# Fitting a nanobody to the helical face of ParE

A surface that places acidic side chains beside hydrophobic ones poses a chemical problem: a partner must cover the nonpolar groups without stripping water from charges it cannot compensate. The bacterial toxin ParE, of the parDE type II toxin-antitoxin system, presents such a site, mostly on helices.

Target sequence: MKVTFLKIAEAELDDAFEYYESVQNGLGFRFLTEVELSKARIQHFPFSYGERGKYSRRCLVQNLPYGLIYQYMEHKKEILIVAVSHLHRVPDYWSDHQCFH

Starting nanobody: EVQLLESGGGEVQPGGSLRLSCAASGFTLSDYLMSWYRQAPGKQREWVSHISKKGNTLYAESVKGRFTISRDNAKNTLYLQMSSLRAEDTAVYYCARRKVTGYGLDQVWGQGTLVTVKP

Structure prediction before any mutation:
């Protein structure tokens, strides 16, 4: 199953990596490993995670305060990651759920 | 073409200083996390320092207080100012560009510059 990131989601991923590297060298690599595991969970269970707005769902990045916001295009068997979002911003986040670009 | 070219290596006495340069071409240096690594003969490459896109710096404990990473965005060049050099600092020093994408970590390496601290 194909997984693609929006450019804004890639920028968020890189920003999170940079943040963790600023805390401790190597911690950003641990973050990337957890993101890969979350991508794999989405690929196996694209409908299992909670909806976040009209077209999007959120899979948590395990052990870290981040979520992958994604859309599943069932007819294409494709997943689009539309955001890599820190959960601390999330209390009002579902008003910001349509990241088409 | 994306390239990194290190320079400024050479022989130095213990306690001496050197300044390494890494000239970047084909991209804007300040858009990326930039790092210095080093590799002593027969050892694995080890991280020395990095400077983030926002200019935040971090150092390995073994060099903290002796080495300073910096950049000059107008010259598109990364620097490593090394002082109080010791024999264990002898290594080939590499600069690296890092960026995370949806496909993983994208790294570009320079060819390295040799630093030799005489016994």

All structures and binding outcomes here are computer predictions, not measurements. Residues are numbered sequentially along each chain, not by an antibody scheme.

Initially, the binder's CDR3 sets Val100 and Leu105 against the target's hydrophobic residues, while CDR1 and CDR2 approach target Glu18 and its neighbors. Each mutant is built from the best design so far and compared with it, and only improvements are carried forward.

## p.Leu58Gln

The replacement p.Leu58Gln is predicted to make binding neither tighter nor looser than in the starting design. Leucine at this CDR2 position rests against target Gln24. Glutamine instead meets target Ser22 and hydrogen-bonds to its backbone, apparently an even trade.

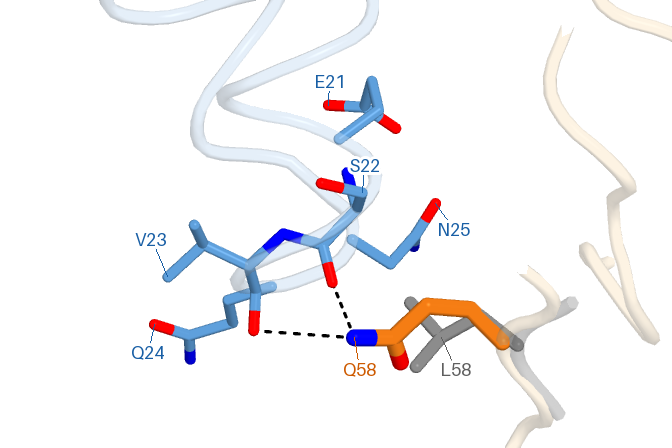
The p.Leu58Gln site, with the old side chain gray, the new one orange and target residues Glu21 to Asn25 blue. In every panel, a dashed line is a polar contact in that particular model; the text counts only contacts that most of the models share.

## p.Gly102Leu

Taken on its own, p.Gly102Leu appears to disfavor binding in the model. The backbone of this CDR3 glycine hydrogen-bonds to target Glu10 and Lys39. The mutant cannot be placed reliably, so crowding by leucine is only an inference.

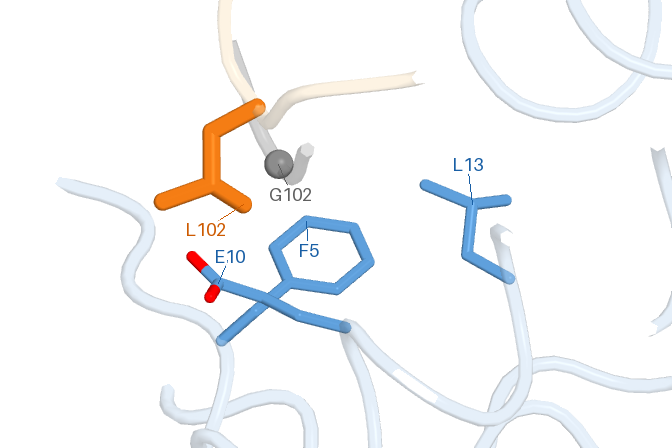
The p.Gly102Leu site with target Phe5, Glu10 and Leu13.

## p.Gly102Ser

With p.Gly102Ser, the predicted interaction is undisturbed. Serine loses the bond to target Lys39 but keeps the backbone bond to Glu10, adds a side-chain bond to it, and lies against target Phe5 and Glu10. A small polar group seems to fit.

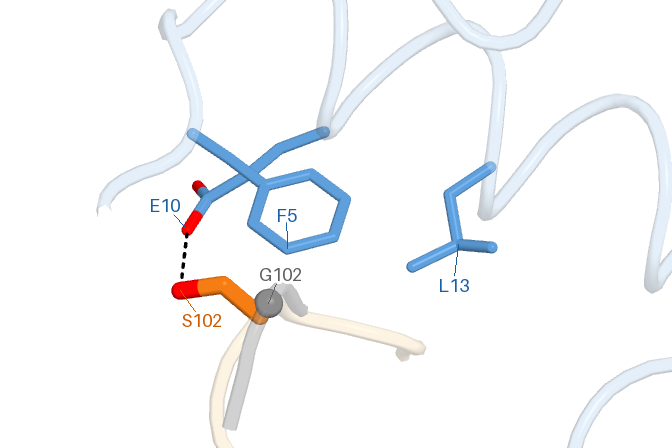
The p.Gly102Ser site with target Phe5, Glu10 and Leu13.

## p.Ser52His

In sum, p.Ser52His is a neutral change in computed binding. Serine in CDR2 touches target Glu18, whereas histidine hydrogen-bonds to it. Such a bond competes with water, which may explain the lack of gain.

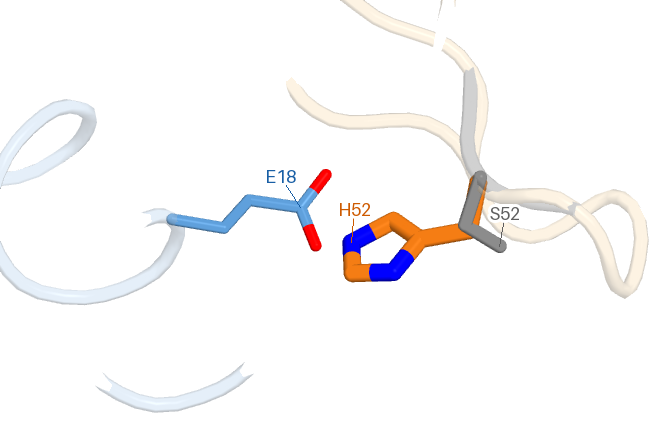
The p.Ser52His site with target Glu18, the old binder laid onto the new pose.

## p.Val100Lys

Against ParE, p.Val100Lys is a large predicted regression from the best design so far. Valine nestles among target Leu13, Asp14, Phe17 and Leu32, its backbone bonded to Asp14. No dependable arrangement emerges for lysine, whose charge is probably costly to bury in this largely nonpolar patch.

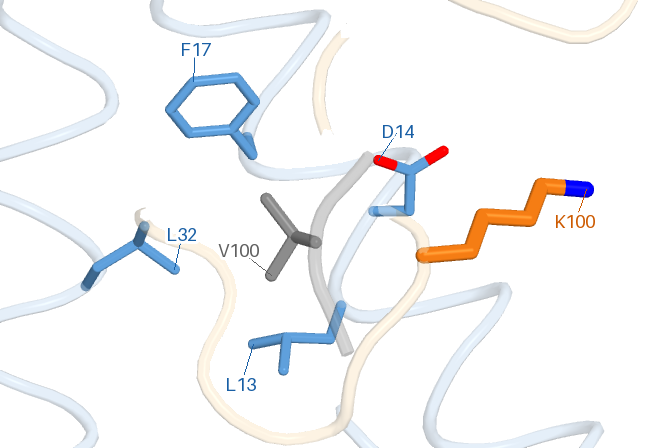
The p.Val100Lys mutant laid onto the earlier pose, with target Leu13, Asp14, Phe17 and Leu32.

## p.Leu33Trp

The p.Leu33Trp mutant is expected to bind about as tightly as the best design so far. Tryptophan preserves this CDR1 leucine's contact with target Glu18 and hydrogen-bonds to target Asp15, while binder Arg98 gains a salt bridge to target Glu21. Added contacts need not make a better design.

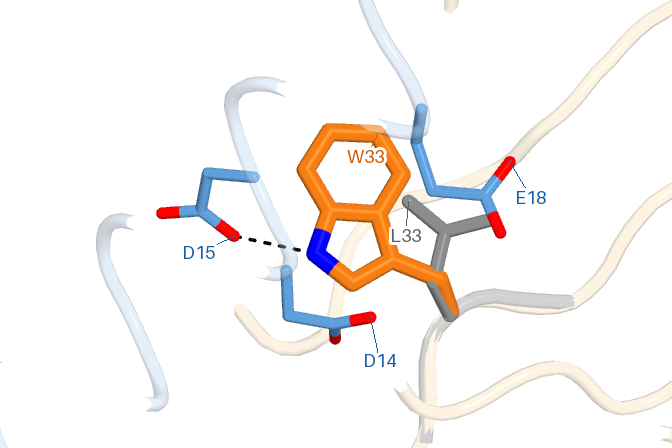
The p.Leu33Trp site with target Asp14, Asp15 and Glu18, the old binder laid onto the new pose.

## p.Lys99Ser

By itself, p.Lys99Ser strongly disfavors predicted binding. This CDR3 lysine only grazes target Asp14, and the mutant's placement is uncertain, so the contacts do not explain the size of the loss. Longer-range attraction to the acidic helix, or an effect on loop shape, may matter.

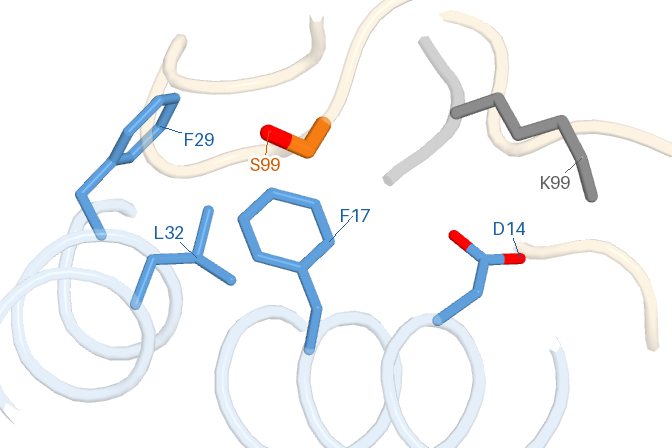
The p.Lys99Ser mutant laid onto the earlier pose, with target Asp14, Phe17, Phe29 and Leu32.

## p.Val100Arg

Owing to p.Val100Arg, the modelled interaction is severely undermined. Valine's fit against target Leu13, Phe17 and Leu32 gives way to an ill-defined complex. As with lysine, the likely cause is charge introduced at a hydrophobic surface.

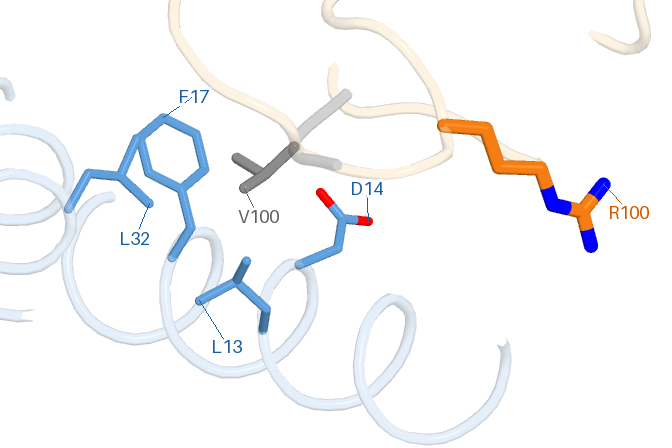
The p.Val100Arg mutant laid onto the earlier pose, with target Leu13, Asp14, Phe17 and Leu32.

## p.Gly102Ile

The prediction for p.Gly102Ile is a setback. Glycine's backbone bonds to target Glu10 and Lys39 cannot be traced in the uncertain mutant structure. Since serine is tolerated and leucine is not, bulky nonpolar groups probably obstruct the loop's close approach.

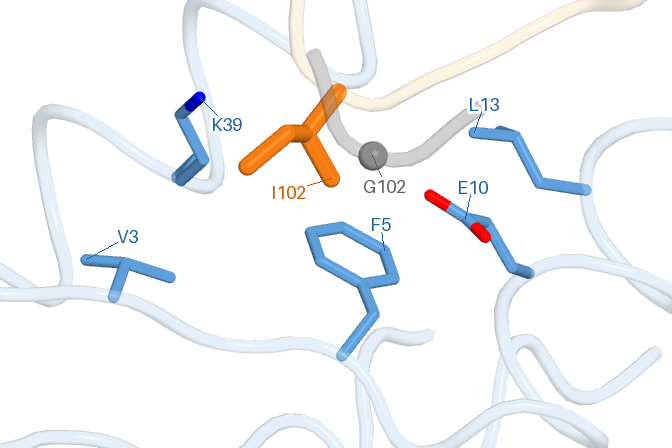
The p.Gly102Ile site with target Val3, Phe5, Glu10, Leu13 and Lys39.

## p.Leu58Tyr

For p.Leu58Tyr, computed binding shows essentially no change from the best design so far. Contact shifts from target Gln24 to Ser22, and binder Arg98 forms a salt bridge with target Glu21. The starting design remains the reference.

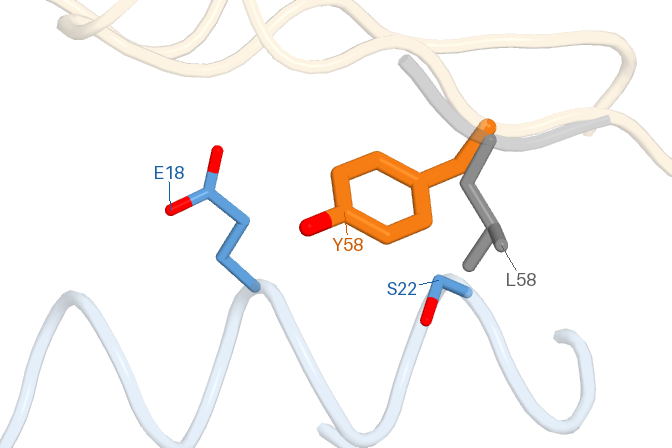
The p.Leu58Tyr site with target Glu18 and Ser22, the old binder laid onto the new pose.

## p.Arg98Gln

The replacement p.Arg98Gln is predicted to give a tighter binder. Arginine in CDR3 leans on target Phe29, which glutamine scarcely reaches. The gains lie elsewhere: binder Leu33 meets target Phe17, binder Leu105 meets target Leu32, and binder Lys99 forms a salt bridge with target Asp14. Removing a long, charged side chain may let its neighbors settle closer. Gln98 is carried forward.

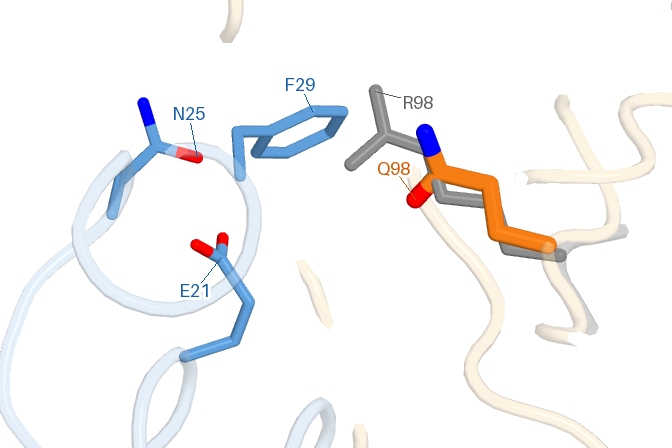
The p.Arg98Gln site with target Glu21, Asn25 and Phe29.

## p.Thr101Tyr

Added alone to the Gln98 design, p.Thr101Tyr appears to disfavor modelled binding greatly. This CDR3 threonine only brushes target Glu10 and Leu13, and the mutant has no trustworthy placement. The large ring may not fit, or may reshape the loop, but the contacts do not settle the cause.

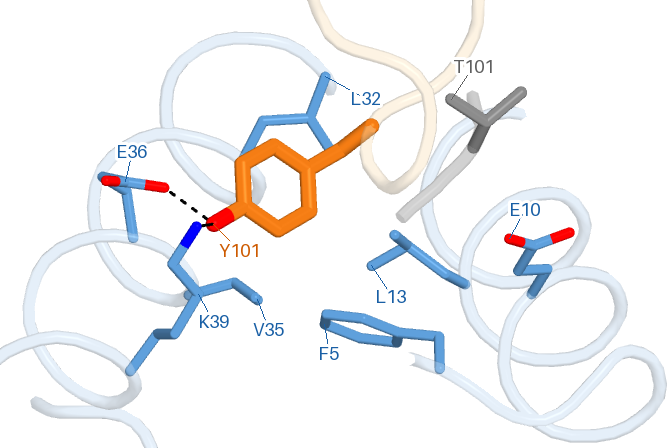
The p.Thr101Tyr site with target residues including Glu10, Leu13, Leu32 and Val35.

## p.Lys53Leu

With p.Lys53Leu, the predicted interaction is weakened. This CDR2 lysine forms salt bridges with target Asp14 and Asp15, and engages target Glu18 through packing and a backbone hydrogen bond. Leucine's contacts are unresolved, but it cannot pair with acids, which plausibly explains the loss.

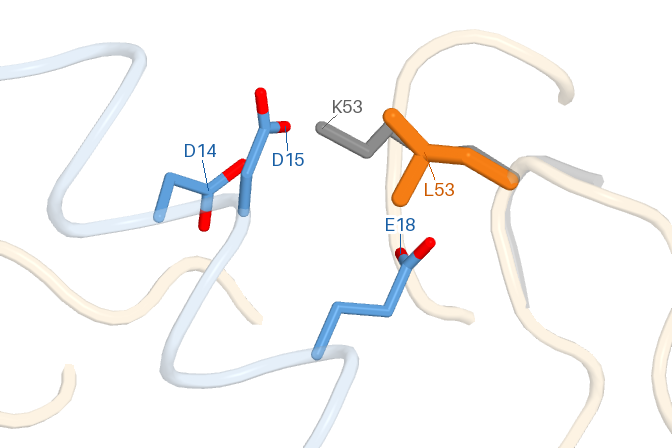
The p.Lys53Leu mutant laid onto the earlier pose, with target Asp14, Asp15 and Glu18.

## p.Leu58Asn

On balance, p.Leu58Asn is computed to be neutral. Asparagine exchanges leucine's contact with target Gln24 for hydrogen bonds to the backbone of target Glu21 and Ser22. Polar and nonpolar contacts seem interchangeable here.

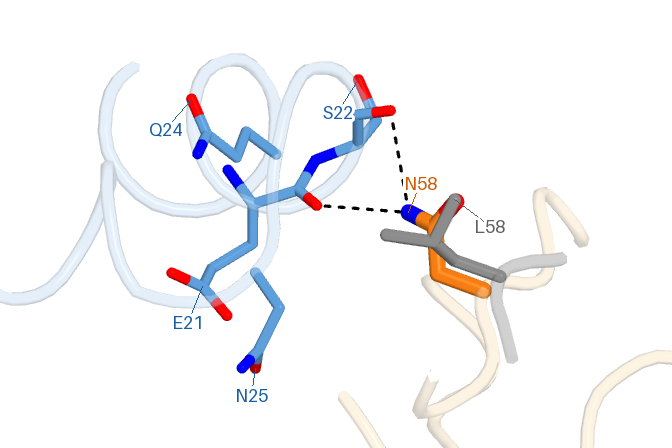
The p.Leu58Asn site with target Glu21, Ser22, Gln24 and Asn25.

## p.Lys53Glu

The p.Lys53Glu mutant is a predicted regression from the best design so far. Glutamate still touches target Glu18, but loses lysine's salt bridges and brings negative charge near target Asp14 and Glu18. New contacts of binder Leu58 with target Ser22 and binder Lys99 with target Asp14 do not compensate. Together with the leucine mutant, this suggests that the positive charge matters.

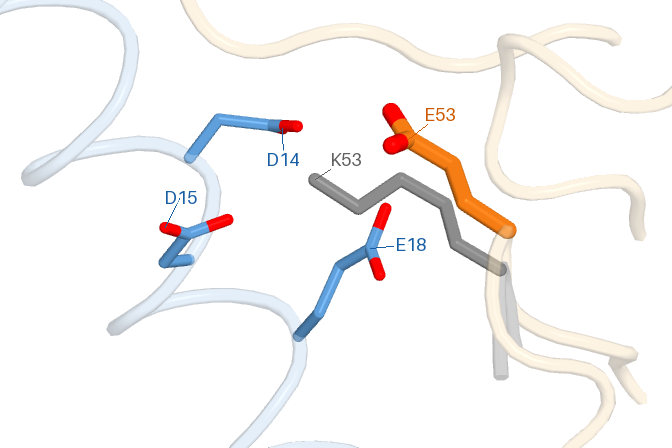
The p.Lys53Glu site with target Asp14, Asp15 and Glu18.

## p.Leu58Gln in the Gln98 background

Here p.Leu58Gln is expected to leave binding neither tighter nor looser than in the best design so far. Glutamine again trades target Gln24 for contact with Ser22 and a bond to its backbone, while binder Leu33 loses touch with target Phe17. The binder keeps Leu58.

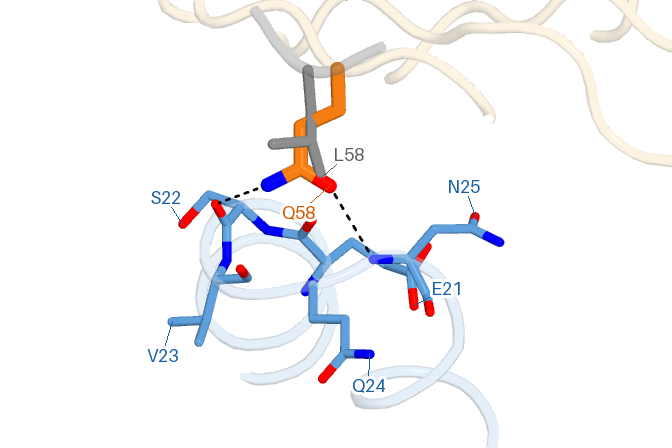
The p.Leu58Gln site with target residues Glu21 to Asn25.

## p.Val100Met

Taken on its own, p.Val100Met appears to favor binding in the model. Methionine retains valine's contacts with target Leu13, Phe17 and Leu32 and extends to Phe31 and Val35. It no longer rests on target Asp14 but keeps the backbone bond to it, and the backbone of binder Leu33 gains a bond to target Glu18. Lysine and arginine are also long, so the benefit probably comes from reach without charge. Met100 is carried forward with Gln98.

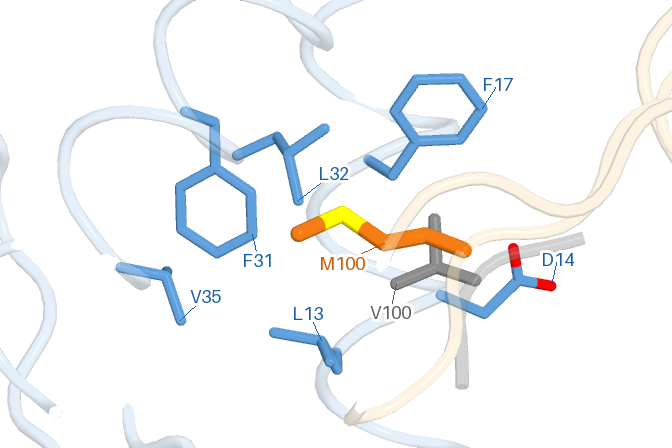
The p.Val100Met site with target Leu13, Asp14, Phe17, Phe31, Leu32 and Val35.

## p.Ser52Phe

Through p.Ser52Phe, the predicted interaction is reinforced. Serine by now hardly contacts target Glu18, whereas phenylalanine lies across target Glu18, Glu21 and Ser22. Binder His50 exchanges its bond to the backbone of target Glu21 for bonds to the Glu21 and Asn25 side chains. Binder Leu58 gains contact with target Asn25, and binder Leu33 loses contact with target Glu21.

The ring probably covers the carbon portions of these polar target residues. Histidine's neutral result suggests that a nonpolar ring suits them better, although the two backgrounds differ. Phe52 is kept.

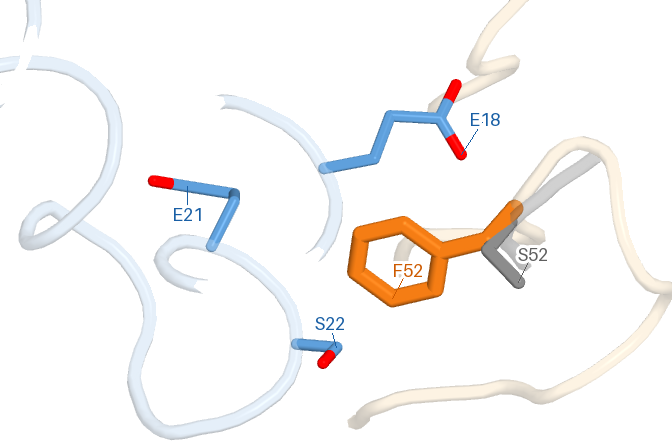
The p.Ser52Phe site with target Glu18, Glu21 and Ser22.

## p.Ser52Phe/p.Arg98Gln/p.Val100Met

The best design overall is p.Ser52Phe/p.Arg98Gln/p.Val100Met. Its predicted binding is far better than that of the start, though the modelled interface carries only moderate confidence.

Final sequence: EVQLLESGGGEVQPGGSLRLSCAASGFTLSDYLMSWYRQAPGKQREWVSHIFKKGNTLYAESVKGRFTISRDNAKNTLYLQMSSLRAEDTAVYYCARQKMTGYGLDQVWGQGTLVTVKP

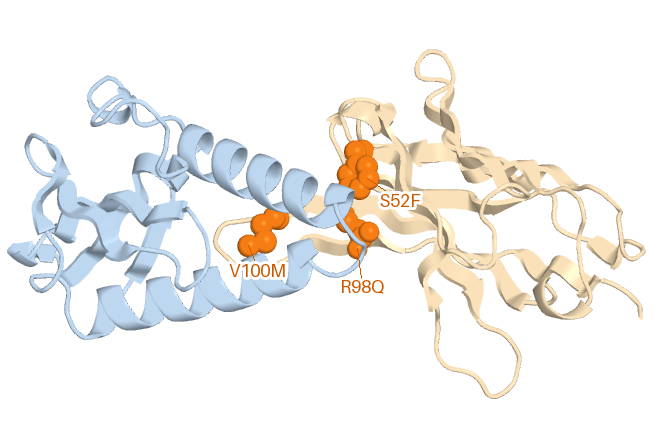
The whole final complex, with the target pale blue, the binder pale orange and the side chains of p.Ser52Phe/p.Arg98Gln/p.Val100Met as orange spheres.

Against ParE, the predictions favor a hydrophobic center flanked by positive charge. Binder position 100 does best with a long, flexible, nonpolar side chain, supported by Leu33 and Leu105 around target Phe17. Binder Lys53 and Lys99 face the acidic helix, Phe52 lies along it, and glutamine is preferred to arginine at 98. Position 102 should stay small, whereas 58 tolerates every replacement tried without benefiting.

The predictions argue against positive charge at binder position 100, tyrosine at 101, bulky nonpolar groups at 102, and giving up the lysine at either 53 or 99.